Engineer: An arginine in a target loop lies against several binder residues at once. The target is a DNA-binding MarR family transcriptional regulator from Actinomycetes, and its partner is an 86-residue minibinder.

Target sequence: MSAAAGNPLCGTYAGRMDGSGESDLMLSEQLCFALYSASRAVVGCYRPLLEEIGLTYSQYLVMLVLWEHDTVDFGRLCGDLYLDSGSLSPVVKRLEANGLLTRHRRAADERTVEVRCTTQGRALRDEAVRVQRQVEEATGLSRDELVRMRDDLNALGARMRGDAAVAR

Starting binder: SGARFRDFGEFMYMLEFPGDDEIRDALRNNPEVRRRAEERFDEVMEKVDAAAARSAAEGKPNYGEYMDLYSAFYDDLDRLVEEAKR

Co-folded model of the target and the binder:
């Protein structure tokens, strides 16, 4: 914001005045709304395609982590997805009930819960790749544009969360 | 990391994330189911608060305990939803 509310703006806004300060708060200029709207549109595109392979969007996110790492601690999974345990627990529970992952506690440390992809969970990956490709095509963006946008959004998220010095 | 829900309203909002349409729809559309769910939510949040206090005293989160508490809570919600279908 190069010009502050209630003071002249830059060109410095004539008589800023009265009601015209309100034009600086237009919805179409708000980054927060752009992020909100785009996220809903992208997730909405995924949802019917994921349904065909038996996943919700939140389940898909969990499976993405498991397809990459095979086994993760539940706490690490919460951290990776930026979710608290109350929001993530039902997702993991449903995935286990569907046979796509298992949960294990170590006898020596019951505070830690390991989450592991099953053979059935691994088998679903190829179908998920097709879903991801279909959604990427729907964006109309090149691979380079998608990568740049992803990196910029991740950097913004890290900054807004206050993550330590992130050279990312 | 192991943050509890602030209140029942936040829990209702976060149901959009898991994508469990059946529980969400029942809580939106059936006042009796919602009322009973709210009672169970209050009960489980009390237990989660106690578990969080123990975790703080011990210096690390107990994800096993949190998972057990939330699993029981969601089992209760599933039961309430199924009863409402009859």
């Amino acid at each position: 914001m190069s010009a502050a509310a209630g003071n002249p703006l830059c060109g410095t806004y004539a008589g800023r005045m009265d009601g015209s300060g309100e034009s600086d708060l237009m919805l179409s200029e708000q980054l927060c709304f752009a992020l909100y709207s785009a996220s809903r549109a992208v997730v909405g595109c995924y949802r019917p395609l994921l349904e065909e392979i038996g996943l919700t969007y939140s389940q898909y996110l969990v499976m993405l982590v498991l397809w990459e790492h095979d086994t993760v601690d539940f706490g690490r999974l919460c951290g990776d997805l930026y979710l608290d345990s109350g929001s993530l627990s039902p997702v993991v529970k449903r995935l286990e009930a569907n046979g796509l992952l298992t949960r294990h506690r170590r006898a020596a440390d019951e505070r830690t819960v390991e989450v592991r992809c099953t053979t059935q969970g691994r088998a679903l990956r190829d179908e998920a790749v097709r879903v991801q490709r279909q959604v990427e095509e729907a964006t109309g963006l090149s691979r380079d544009e998608l990568v740049r946008m992803r990196d910029d959004l991740n950097a913004l998220g890290a900054r807004m969360r206050g993550d330590a010095a992130v050279a990312r | 990391s192991g943050a509890r829900f602030r209140d029942f309203g936040e829990f209702m909002y976060m149901l959009e994330f898991p994508g469990d349409d059946e529980i969400r729809d029942a809580l939106r559309n059936n006042p009796e189911v919602r009322r009973r769910a709210e009672e169970r939510f209050d009960e489980v949040m009390e237990k989660v608060d106690a578990a969080a206090a123990r975790s703080a005293a011990e210096g690390k989160p107990n994800y096993g305990e949190y998972m057990d508490l939330y699993s029981a809570f969601y089992d209760d919600l599933d039961r309430l939803v199924e009863e409402a279908k009859r």

Analyst: That is the target's Arg111, which meets the binder where helix 3 leads through a loop into helix 4. Every structure and binding effect here is a computational prediction, not a measurement.

Engineer: The first round is K60W/Y66H. The binder's loop residue Lys60 hydrogen-bonds through a backbone contact to target Arg111, despite their like charges, and its Tyr66, in helix 4, rests on target Ser85. What does the pair do to affinity?

Analyst: It lowers predicted affinity, so the start remains the working design. No reliable pose emerges, and neither change can be blamed alone.

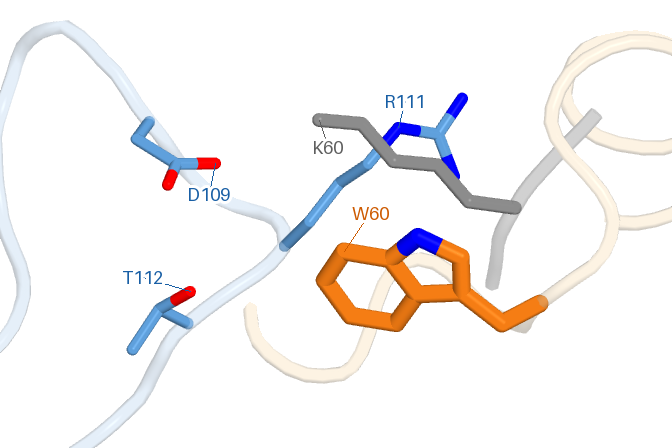
K60W beside target Asp109, Arg111 and Thr112, with the old side chain gray, the new one orange and target residues blue. The close-ups each come from a single predicted structure, whose polar contacts are dashed; some don't hold up in repeat predictions, and the text doesn't count them.

Engineer: The binder's loop residue Gly2 only grazes target Asp84 and Ser85. Say whether G2L raises binding.

Analyst: It doesn't; predicted binding is flat, and Gly2 stays. The leucine lies against target Asp84 and makes backbone hydrogen bonds to Ser85, but those contacts bring no evident benefit.

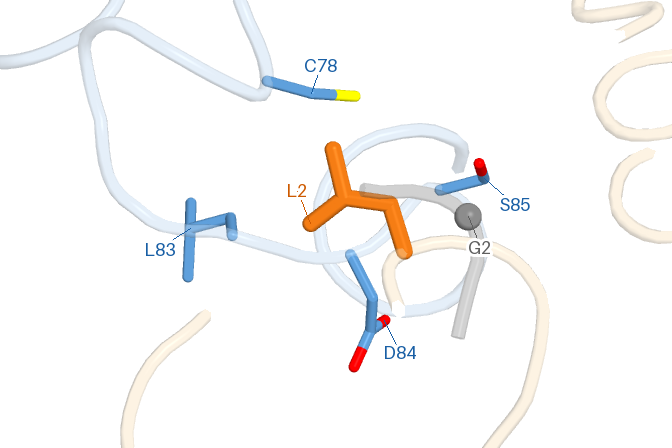
G2L with target Cys78, Leu83, Asp84 and Ser85.

Engineer: K60I/M67R replaces the lysine beside target Arg111 and the helix 4 methionine touching target Phe74, Arg103 and Val113. I only have budget for improvements. Does it qualify?

Analyst: It doesn't; computed binding falls sharply, and the pair is dropped. The pose is uncertain. A new positive charge near target Arg103 could be repelled, though the two changes aren't separated.

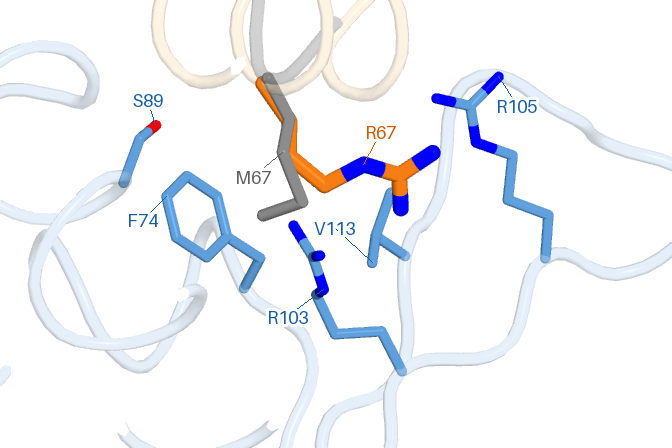
M67R, laid onto the earlier design's pose, with target Phe74, Arg103, Arg105 and Val113.

Engineer: Asp20, in a binder loop, forms a salt bridge with target Arg94. Does D20E improve binding?

Analyst: Yes, in the prediction, and it enters the working design. Glu20 keeps the bridge, and binder Asp78 gains one to the same arginine. The longer side chain may let that arginine sit where both acids can reach it.

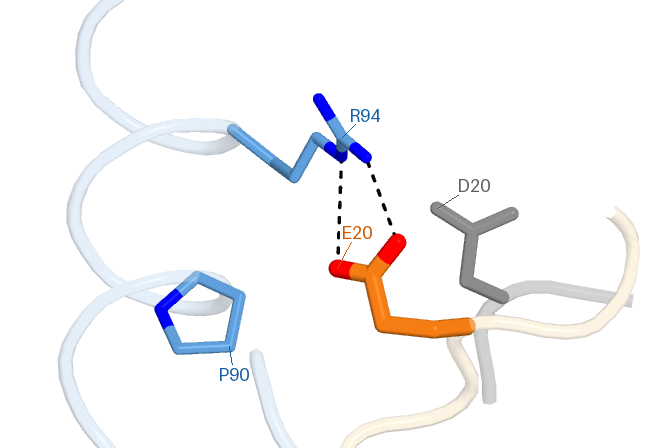
D20E with target Pro90 and Arg94.

Engineer: Phe17, in the binder's helix 1, nestles against target Ser58 and Leu83. Can you tell me whether F17V improves or worsens binding?

Analyst: It worsens modelled binding, so Phe17 stays. Valine touches target Pro90 instead. Some contacts form elsewhere, but both bridges to target Arg94 go, as does the hydrogen bond from binder Tyr74 to target Gly86. The large ring probably helps seat the whole binder.

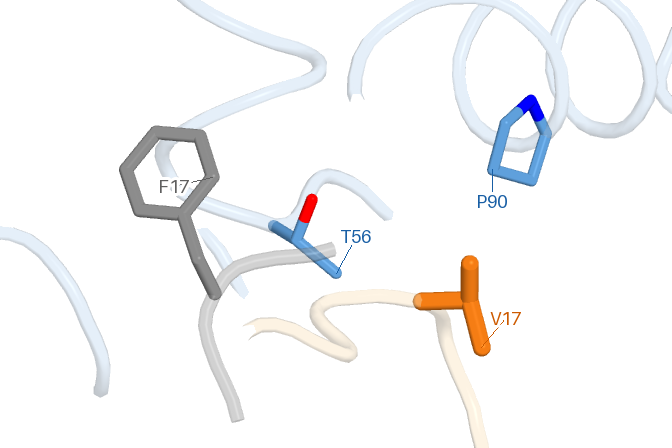
F17V with target Thr56 and Pro90, the old binder laid onto the new pose.

Engineer: Binder Lys60 now has a salt bridge to target Asp109 and a backbone hydrogen bond to target Arg111. Would K60P be worth keeping for binding?

Analyst: Not especially; expected binding barely changes, and lysine is retained. Proline keeps the hydrogen bond and gives up the bridge, which suggests that bridge contributes little.

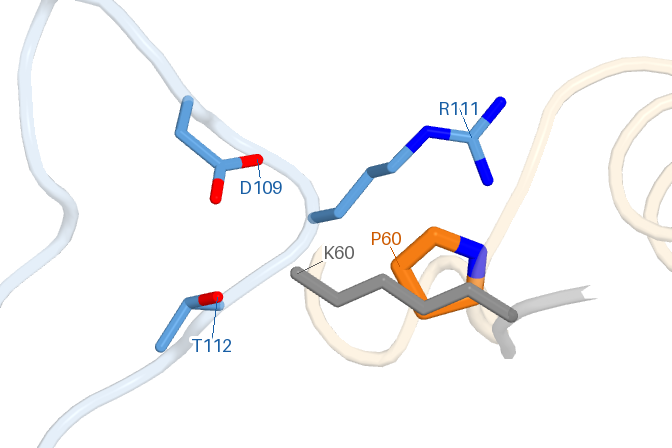
K60P with target Asp109, Arg111 and Thr112.

Engineer: The binder's Glu58, in helix 3, pairs with target Arg111, while its Tyr70, in helix 4, covers target Ser85 and Gly86. What does E58M/Y70N do to affinity?

Analyst: It lowers predicted affinity greatly and is set aside. There is no dependable pose to inspect. Losing the salt bridge, the aromatic cover or both could account for it.

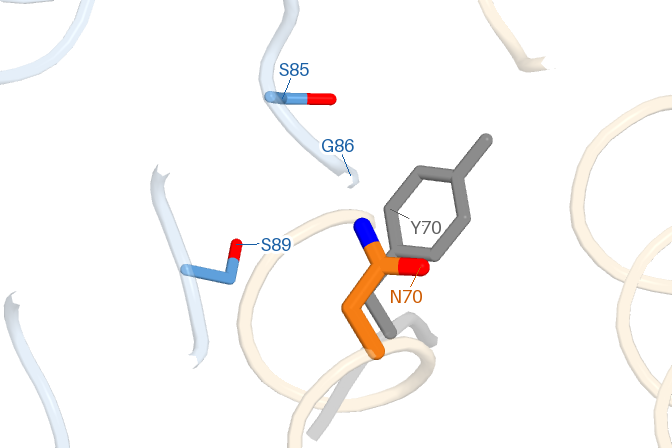
Y70N with target Ser85, Gly86 and Ser89.

Engineer: The binder's loop residue Phe5 sits on target Gly86, and its Met14, in helix 1, just brushes target Met1 and Ser87. Say whether F5L/M14I raises binding.

Analyst: It doesn't; it lowers computed binding, and neither is kept. Leu5 still meets target Gly86 and Ile14 rests on target Ser87, but binder Phe17 leaves target Leu83, and binder Glu10 nears the like-charged target Asp84. This round alone can't divide the blame.

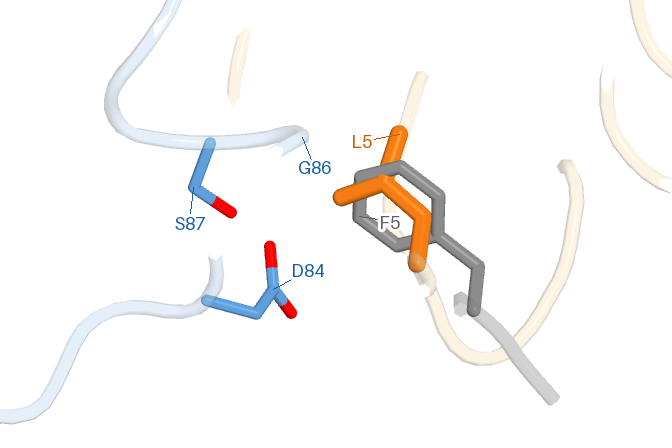
F5L, from the paired change, with target Asp84, Gly86 and Ser87.

Engineer: Does F5L alone, replacing that ring over target Gly86, improve binding?

Analyst: No, it makes predicted binding worse even without M14I, so Phe5 stays. Leucine touches target Asp84 and Gly86, and the same shifts at binder Phe17 and Glu10 recur. A flat ring may fit a glycine's exposed backbone better than a branched chain does.

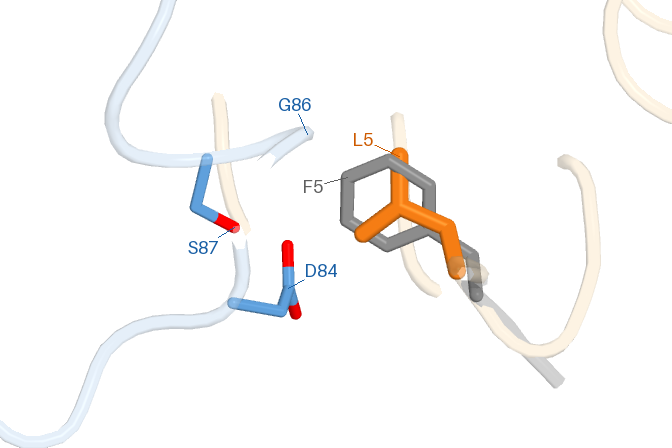
F5L alone with target Asp84, Gly86 and Ser87.

Engineer: The binder's loop residue Asn62 leans on target Arg111, and its Met67 on target Phe74, Arg103 and Val113. Does N62D/M67L improve or worsen binding?

Analyst: Neither; it looks neutral as modelled and isn't carried forward. Asp62 touches target Arg111 without forming a salt bridge. Leu67 keeps target Phe74 and Val113 and trades Arg103 for Ser89, so another hydrophobic side chain seems tolerable there, at least in this pairing.

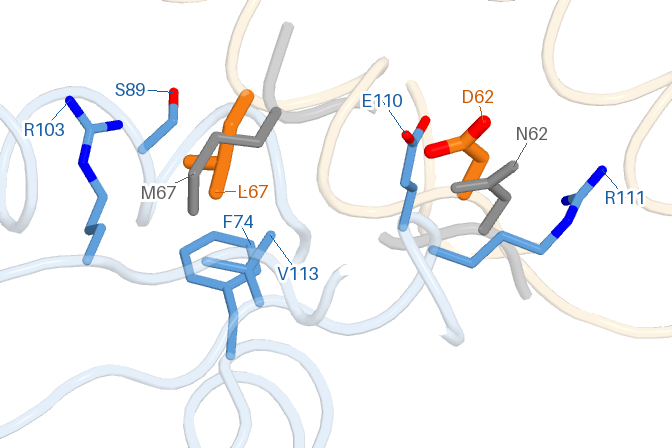
N62D/M67L with target Phe74, Ser89, Arg103, Arg111 and Val113.

Engineer: F5D/G64M replaces the ring on target Gly86 and the helix 4 glycine whose backbone hydrogen-bonds to target Arg105 and Arg111. Does it earn a place in my budget?

Analyst: It doesn't; expected binding goes down steeply, with no trustworthy pose. Aspartate would put negative charge near target Asp84, and methionine might crowd the close backbone contact. Either could be responsible.

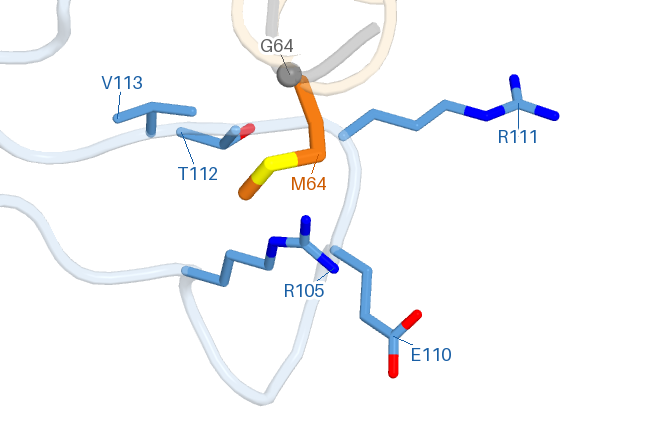
G64M with target Arg105, Glu110, Arg111, Thr112 and Val113.

Engineer: Asp78, in the binder's helix 4, has that salt bridge to target Arg94. Does D78N improve binding?

Analyst: No, predicted binding is far worse, so Asp78 stays. The variant can't be placed with confidence. Asparagine is similar in size but neutral, which points to charge. Still, the starting binder docks without this bridge, so its loss may not explain the whole drop.

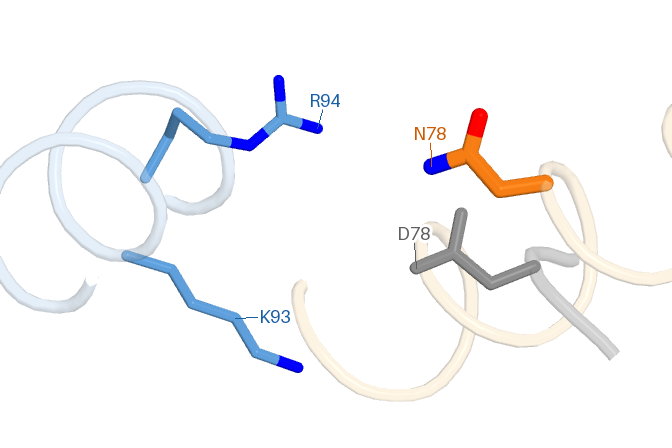
D78N with target Lys93 and Arg94.

Engineer: G64A/M67Y alters the glycine bonded to target Arg105 and Arg111 and the methionine against target Phe74, Arg103 and Val113. Can you tell me whether it improves or worsens binding?

Analyst: It improves computed binding, and both changes join D20E in the working design. Ala64 loses the hydrogen bond to target Arg105, keeps the one to Arg111 and fits against both. Tyr67 contacts target Phe74, Ser89, Val92 and Arg103, hydrogen-bonding to that arginine. A ring with a polar tip plausibly suits this mixed surface, but the credit belongs to the pair.

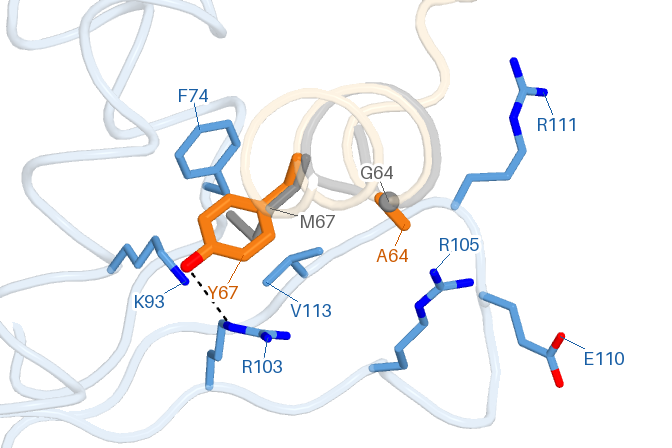
G64A/M67Y with target Phe74, Lys93, Arg103, Arg105 and Arg111.

Engineer: Ile23, in the binder's helix 2, scarcely reaches target Arg94. If I23D were adopted, would it be worth keeping?

Analyst: No, modelled binding declines with it. The aspartate finds no lasting target partner, and binder Phe17 loses its hold on target Ser58 and Leu83. Isoleucine may support the binder's own fold and so keep helix 1 in position.

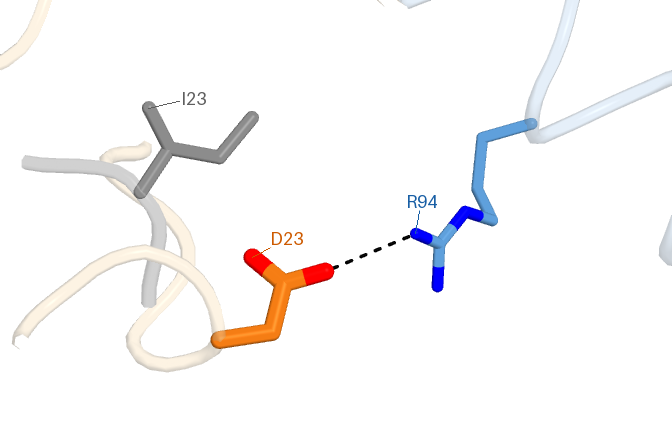
I23D with target Arg94, the old binder laid onto the new pose.

Engineer: Pro18, in the binder's helix 1, touches target Pro90 and has a backbone hydrogen bond to target Ser58. What does P18L do to affinity?

Analyst: It raises predicted affinity and is kept. Leu18 preserves the hydrogen bond and lies against target Ser87. Binder Phe17 gains target Tyr57 and binder Tyr66 meets target Ser85, although binder Lys60 no longer presses against target Arg111 and binder Glu10 approaches target Asp84. Leucine may let helix 1 settle more snugly.

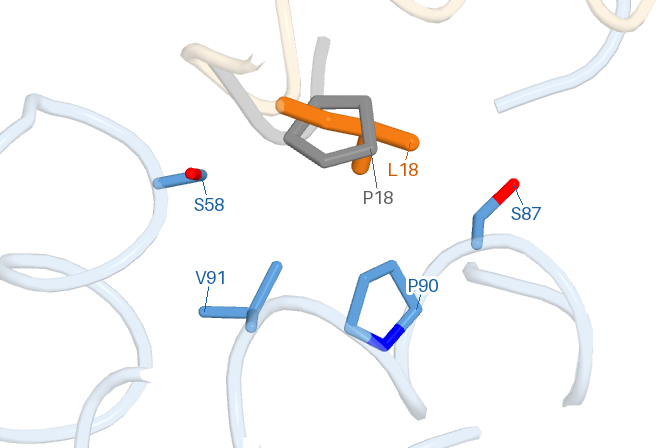
P18L with target Ser58, Ser87, Pro90 and Val91.

Engineer: Which design comes out best overall?

Analyst: The one carrying P18L/D20E/G64A/M67Y, which has a confidently modelled interface and is predicted to bind far better than the start.

Its sequence: SGARFRDFGEFMYMLEFLGEDEIRDALRNNPEVRRRAEERFDEVMEKVDAAAARSAAEGKPNYAEYYDLYSAFYDDLDRLVEEAKR

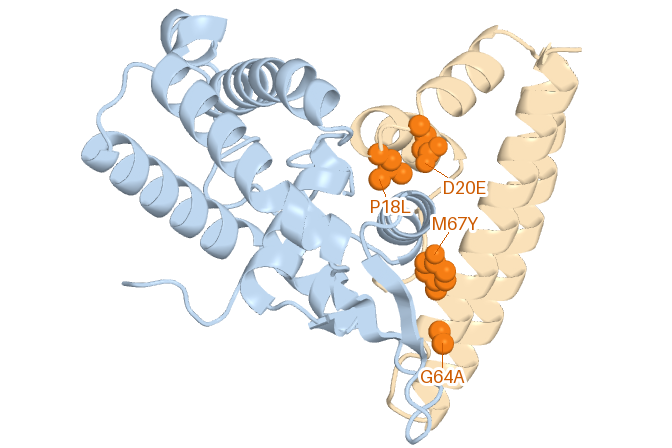
The whole final complex, target pale blue and binder pale orange, with the side chains of P18L/D20E/G64A/M67Y as orange spheres.

Engineer: So what does this target want from a binder?

Analyst: The predictions favor acids facing its basic residues: binder Glu20 and Asp78 at target Arg94, and binder Glu58, Asp68 and Asp75 at target Arg111, Arg105 and Lys93, respectively. Of these, only positions 20 and 78 are tested singly.

They also favor aromatic cover, with binder Phe5, Tyr70 and Tyr74 around target Gly86, and binder Phe17 against target Tyr57, Ser58, Leu61 and Leu83. Leucine is preferred to proline at binder position 18. In helix 4, binder Tyr63 and Ala64 pair their backbones with that of target Arg111, and the small Ala64 does well together with Tyr67, which reaches target Phe74 and Arg103.

On the binder, the predictions argue against shrinking Phe5 or Phe17, neutralizing Asp78, or putting an acid in place of Ile23. Positive charge at 67, bulk at 64 and loss of Glu58 or Tyr70 also look risky, though that evidence comes only from paired changes.